Substitutions in a minibinder against a response regulatory domain

The target was a response regulatory domain-containing protein from unclassified candidate division NC10.

Target sequence: MSRILVLVVSDSQTEVRVLSEIVREQSGGEAVVVGAAGRGEQALSRALALRPHVILVNVDPAKDGDLEIIPRLRGLFVDVGIIALSAQEDAGLGEDARIGGADRTVAQGRVSTALAAAIREAARLARTRQRMADQSTLEQTS

Starting binder: MSYEEKIEKLLIGEEFDRELLDELARIAISEGIDPQEVYEMMERGFRSNGVDPKHAIFYHALFMMAVRRARQ

The predicted pose of the binder on its target:
Amino acid sequence: MSRILVLVVSDSQTEVRVLSEIVREQSGGEAVVVGAAGRGEQALSRALALRPHVILVNVDPAKDGDLEIIPRLRGLFVDVGIIALSAQEDAGLGEDARIGGADRTVAQGRVSTALAAAIREAARLARTRQRMADQSTLEQTS
Amino acid sequence: MSYEEKIEKLLIGEEFDRELLDELARIAISEGIDPQEVYEMMERGFRSNGVDPKHAIFYHALFMMAVRRARQ
């Protein structure tokens, strides 16, 4: 049975621990956190090494560079779903993440009910993008 | 050990303690403890231990999931 492999991008071990429990519990084990990375280059190198299906990015409005990792991940990985977790009171942060390439944005106050569904959908969208990219490549080389 | 002390133990334990989480959820249901009070206990517990209280939102999510499980 295939599990959805999740990479968590966060600088906090406390967040990684609790998000890992939420992911496993809410998905009934269908999704599992297989690693974590800080934001910068570590996120990119860990994504390459672990080959996750979904990357979950906790976006901190106090850090100016938090949104910049999303377009970098989007540009490197067509076959990876990207979810941004955003503070409830900052609707603009969620929109900026979506513009940067996140497949879903989940408010932090909604993770108890919405995270597993977002993970499943982000994984589905990534597979669809991969199929479309593969189809376009075949047409160009045939 | 008081309810709030058990909440603090959940937050700062070396490993995640699912049995304690489920116990805390059952007690909250039986005693009618307001979920908002639990959230505030979590903020206080993190703050008292030098940890950013912003993490309470995620632990409270786990707590609410445990409450839902206990009511099923």

All structures, and all effects on binding, were computed rather than measured.

Round 1. The binder was changed from F to Y at position 58, in helix 4, where the ring lay among target E15, V18, L19, I22, L85, Q108 and V111. Predicted affinity decreased relative to the parent sequence, the best design so far, which was kept. Tyrosine hydrogen-bonded to target N58 but lost L85; the bond may not have repaid burying a hydroxyl in this setting.

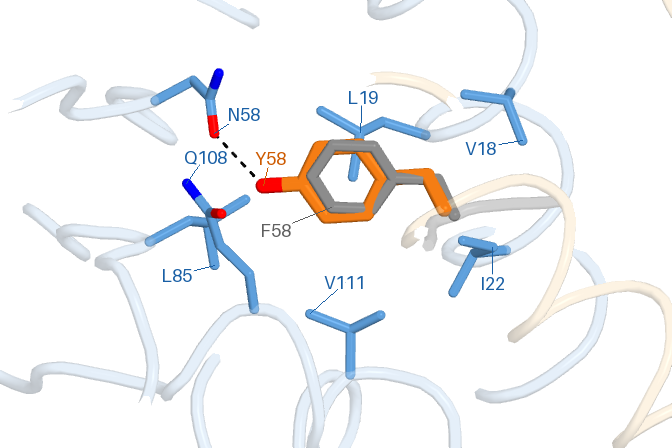
Binder F (gray) to Y (orange) at position 58, with target V18, L19, N58 and L85 (blue). Each close-up shows one of several predicted models, with close polar atoms joined by dashes; a bond that most other predictions lack is treated as absent in the text.

Round 2. H to Y at position 55 was paired with R to Y at position 69. Binder H55 had touched target T14 and E15, while R69 formed a salt bridge with target E25. The target was predicted to find this variant a looser partner. Y55 added a hydrogen bond to target S12, but the bridge disappeared and binder M65 left target I22. Either substitution could have been responsible.

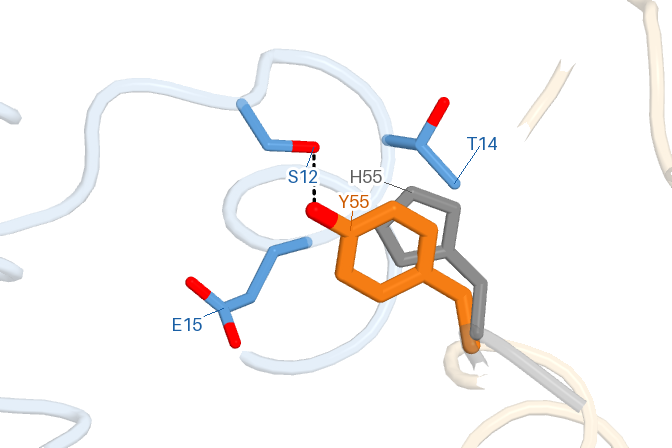
H to Y at position 55, with target S12, T14 and E15.

Round 3. I to R at position 57 replaced a helix 4 side chain resting against target Q108 and G109. Put simply, the modelled binder stuck far less tightly. Arginine hydrogen-bonded to Q108, apparently a poor exchange for isoleucine's compact, nonpolar packing.

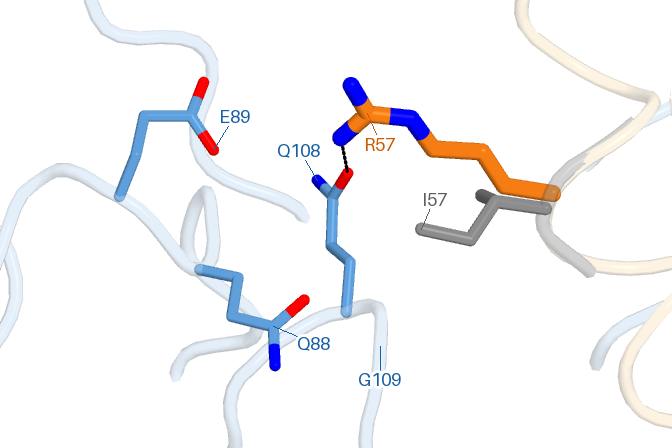
I to R at position 57, with target Q88, E89, Q108 and G109.

Round 4. R to I at position 69 replaced the helix 4 salt-bridge partner of target E25. Computed affinity fell below that of the parent sequence. Isoleucine only grazed E25, suggesting that the positive charge mattered.

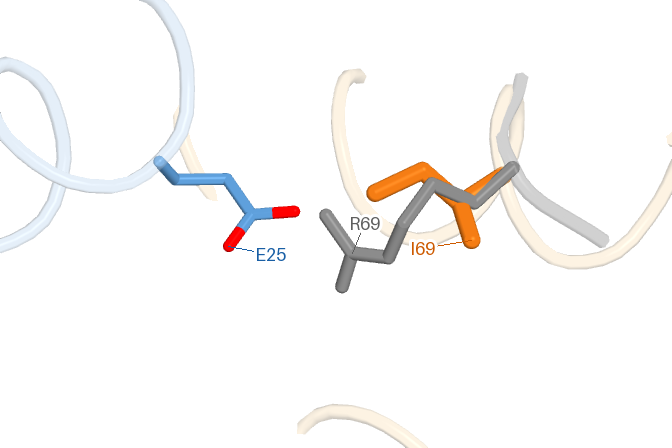
R to I at position 69, with target E25.

Round 5. F to W at position 58 enlarged the ring in the target pocket around V18, L19, I22 and L85. The target was predicted to have a much looser partner. Tryptophan reached target N58 but lost I22, and binder F46 came away from target T14. The bulkier ring probably shifted how the binder sat.

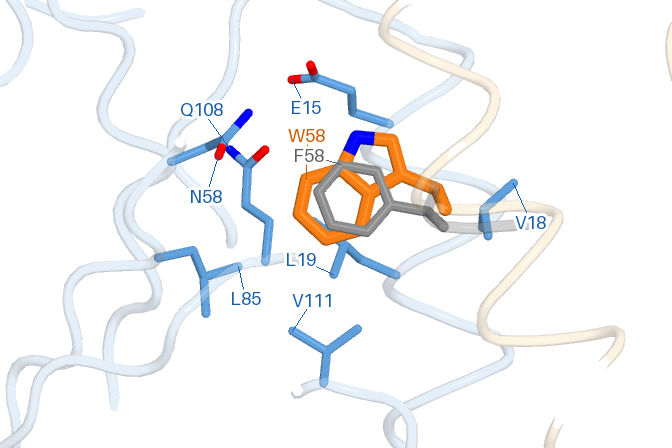
F to W at position 58, with target V18, L19, N58 and L85.

Round 6. L to Q at position 62 accompanied R to Q at position 68. Binder L62 had covered target V18, E21 and I22, and R68 had hydrogen-bonded to the backbone of target S112. The binder was expected to stick far less tightly. It could not be placed reliably on the target, so no contacts were available to explain the drop.

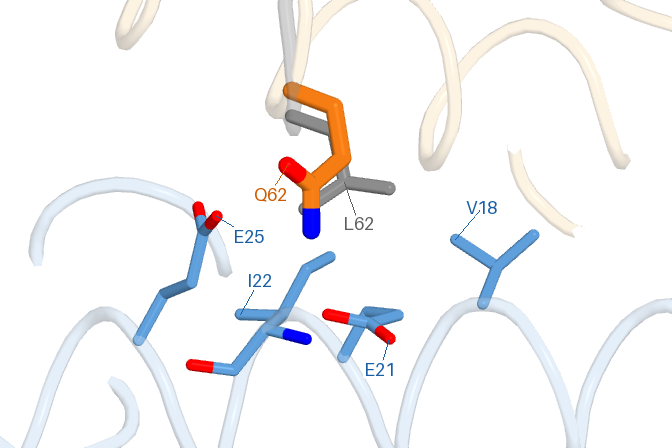
L to Q at position 62, with target V18, E21, I22 and E25.

Round 7. R to A at position 18 came with Y to F at position 59. Binder R18, in helix 2, had formed salt bridges with target E21 and E25 near the like-charged R24; Y59 had touched target V18. Against the parent sequence, predicted affinity declined. A18 made no lasting contact, F59 met target T14 and V18, and binder F46 lost T14. The missing bridges were a plausible cause, though not tested separately.

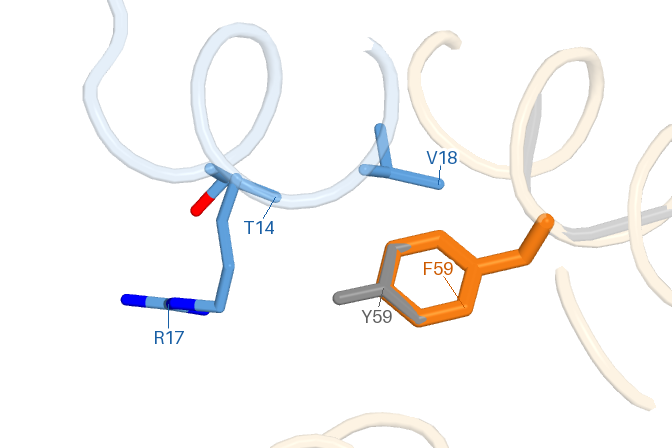
Y to F at position 59, with target T14, R17 and V18.

Round 8. L to F at position 62 and R to S at position 69 replaced the leucine over target V18, E21 and I22 and the arginine paired with target E25. The modelled result was a far looser partner. F62 kept the leucine's contacts and reached E25, while S69 held nothing steadily. Extra bulk may have compounded the loss of charge.

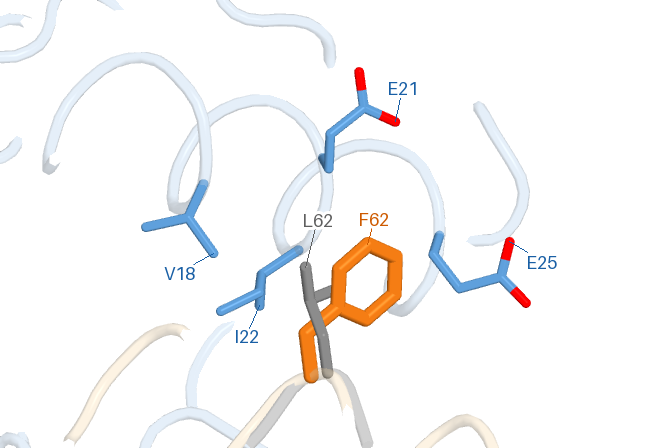
L to F at position 62, with target V18, E21, I22 and E25.

Round 9. H to A at position 55 shortened the helix 4 side chain lying against target T14 and E15. This binder was predicted to stick more tightly, and it became the parent sequence. Alanine retained only T14, so added contacts did not explain the gain. A small, helix-favoring residue may simply have fitted more easily.

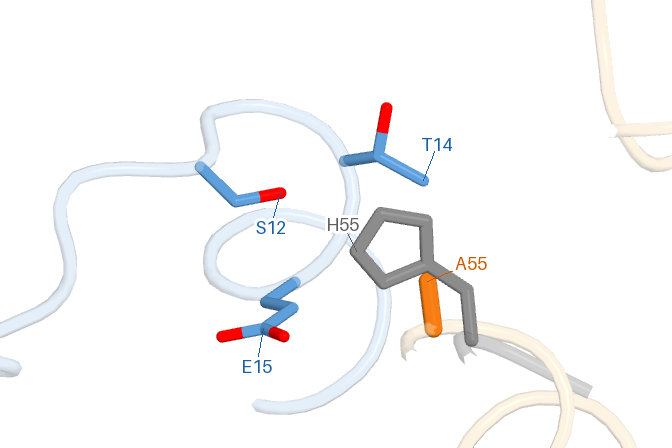
H to A at position 55, with target S12, T14 and E15.

Round 10. I to Q at position 57 altered a residue that now leaned on target Q108. With the new parent sequence as reference, computed affinity dropped sharply. Glutamine still lay against Q108 and also hydrogen-bonded to it. As with arginine, a polar group seemed unable to replace the branched hydrocarbon, perhaps because it had to shed water.

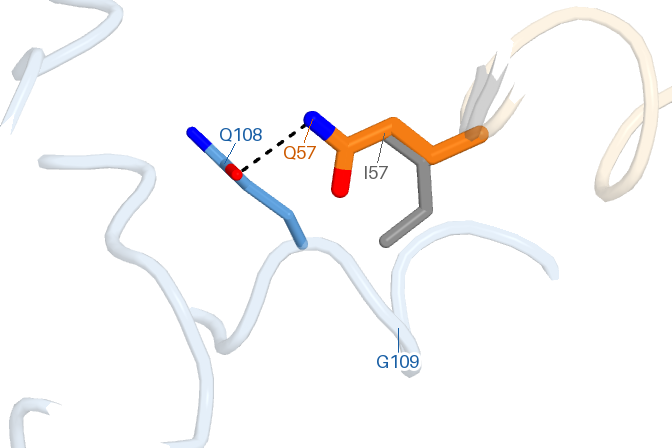
I to Q at position 57, with target Q108 and G109.

Round 11. E to S at position 14 changed a binder loop residue that just brushed target R17. The target was predicted to find an essentially unchanged partner, and the substitution was not kept. Serine made a backbone hydrogen bond with R17, a contact likely to depend little on the side chain.

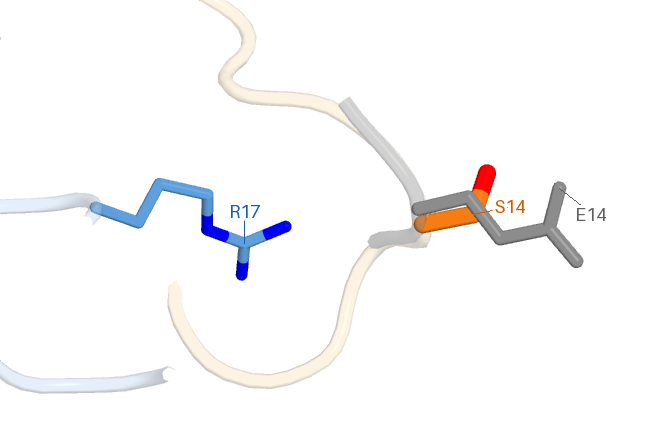
E to S at position 14, with target R17.

Round 12. E to Y at position 15 changed the next binder loop residue, also in marginal contact with target R17. In short, the modelled binder stuck about as before, and the parent sequence stayed. Tyrosine found no stable partner, suggesting that this position lay outside the working interface.

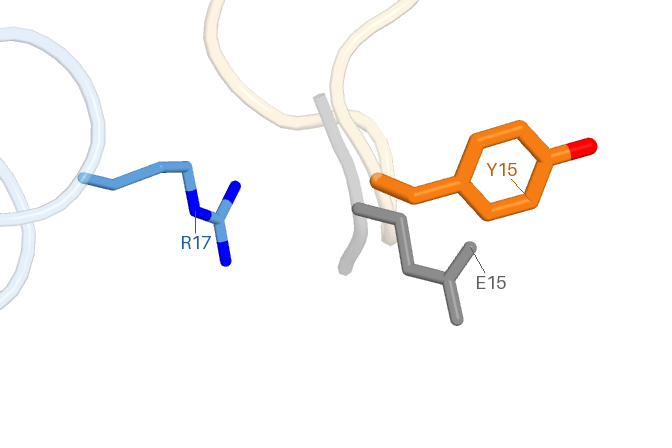
E to Y at position 15, with target R17.

Round 13. F to I at position 46 was combined with L to I at position 62. Binder F46, in helix 3, had touched target T14, and L62 had covered target V18, E21 and I22. Predicted affinity decreased from that of the parent sequence. I62 kept those neighbors, but I46 lost T14, and binder D52 approached the like-charged target E15. Lost packing and repulsion could both have contributed.

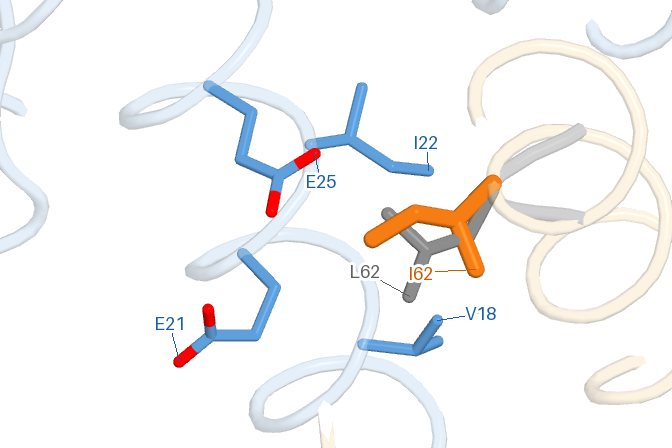
L to I at position 62, with target V18, E21, I22 and E25.

Round 14. K to R at position 54 and I to L at position 57 replaced a lysine salt-bridged to target D60 and the isoleucine on target Q108. Together they gave the target a looser predicted partner. R54 preserved the bridge, but L57 scarcely reached Q108, and binder D52 neared the similarly acidic D60. Shape at position 57 may have mattered, although its effect was not isolated.

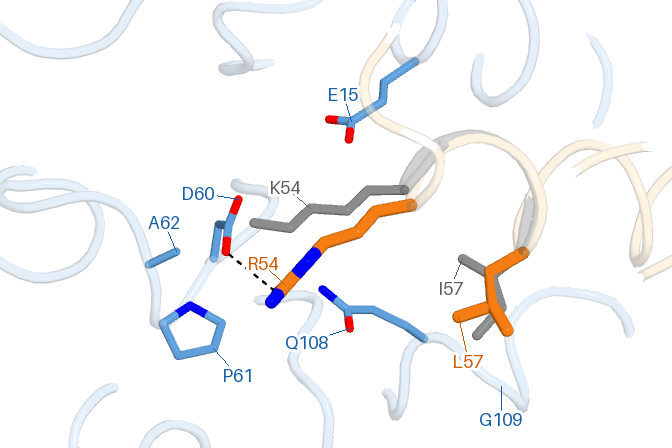
K to R at position 54 and I to L at position 57, with target D60, Q108 and G109.

Round 15. F to Y at position 58 was made alongside L to A at position 62. Binder F58 had sat among target E15, V18, L19, N58, L85, Q108 and V111, with L62 over V18, E21 and I22. The binder was predicted to stick more tightly, and both substitutions entered the parent sequence. Y58 kept the ring's contacts and hydrogen-bonded to target N58 and Q108, while A62 touched only I22. Binder F16 gained target V18 and binder R18 bridged to target E21, although binder D52 drew near target D60. Since tyrosine alone had fared worse in round 1, alanine at 62 or 55 may have given it room to settle; A62 could also have helped independently.

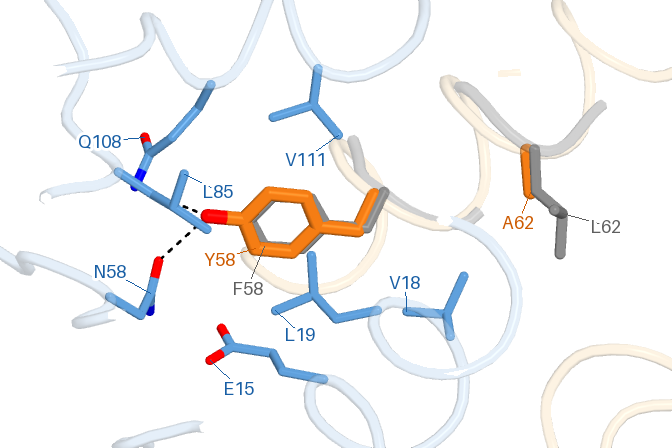
F to Y at position 58 and L to A at position 62, with target V18, L19, N58 and Q108.

Round 16. Y to L at position 59 accompanied M to L at position 65. Binder Y59 had rested on target T14 and V18, and M65 had spanned target I22, E25, Q26 and S112. Computed affinity fell far below that of the parent sequence. L59 kept only V18, and L65 merely skimmed E25 and S112. Leucine apparently lacked the reach of either original residue.

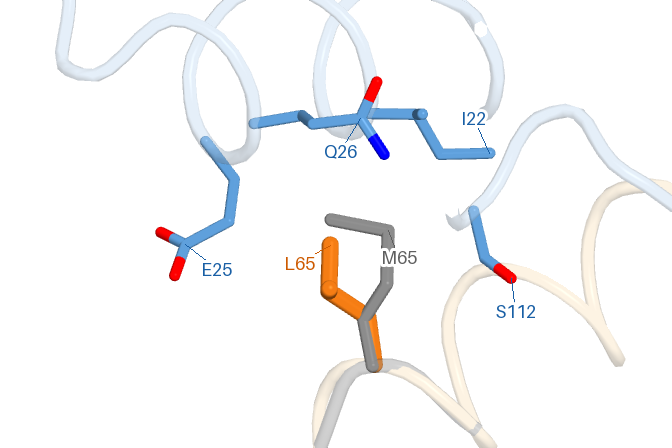
M to L at position 65, with target I22, E25, Q26 and S112.

Round 17. Y to D at position 59 exchanged the ring on target T14 and V18 for a short acid. The target was expected to find this a much looser partner. No dependable bound arrangement emerged, so the cost of setting a charge against nonpolar V18 remained a conjecture.

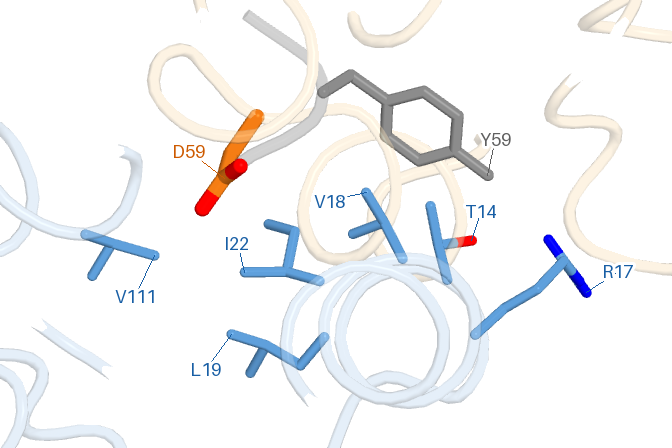
Y to D at position 59, laid onto the earlier design's pose, with target T14, R17 and V18.

Round 18. A to W at position 62 put a large ring where a methyl group had touched target I22. Put simply, the modelled binder stuck less tightly. Tryptophan contacted target E21, I22 and E25, and binder A61 gained target V111. However, binder G13 lost its backbone hydrogen bond to target R17, and binder R18 its bridge to E21. The ring probably displaced that part of the binder.

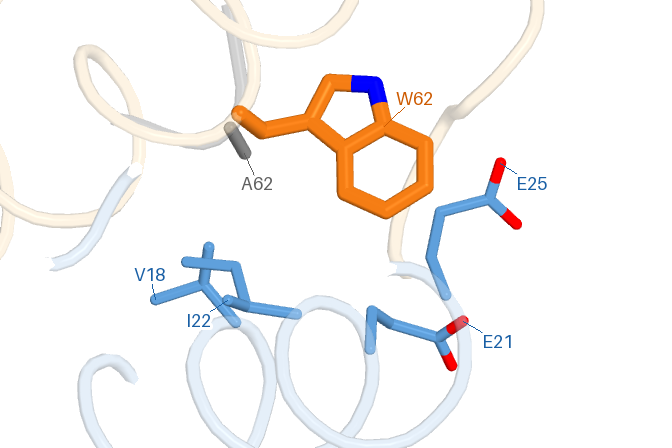
A to W at position 62, with target V18, E21, I22 and E25.

The best design came from round 15 and carried A55, Y58 and A62. Its predicted binding was far better than that of the starting binder, and its interface was modelled with confidence.

Final binder: MSYEEKIEKLLIGEEFDRELLDELARIAISEGIDPQEVYEMMERGFRSNGVDPKAAIYYHAAFMMAVRRARQ

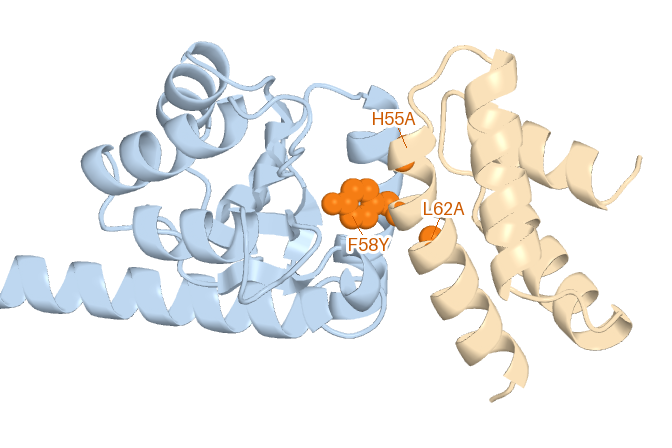
The final complex, with the target pale blue, the binder pale orange and side chains differing from the start as orange spheres.

The predictions favored an interface built on binder helix 4, with an aromatic ring at position 58 in the pocket lined by target V18, L19, L85 and V111. The best combination was tyrosine there, bonded to target N58 and Q108, with alanines at 55 and 62. Around it they favored isoleucine at 57 against target Q108, an aromatic residue at 59 over target T14 and V18, and arginine at 69 facing target E25. Paired substitutions gave less direct support for keeping binder F46 and M65 for packing, R18 for salt bridges, and R68 for its bond to the target backbone. Binder positions 14 and 15 tolerated the substitutions tried. The predictions disfavored tryptophan at 58, large rings at 62, polar side chains at 57, an acid at 59 and loss of the charge at 69.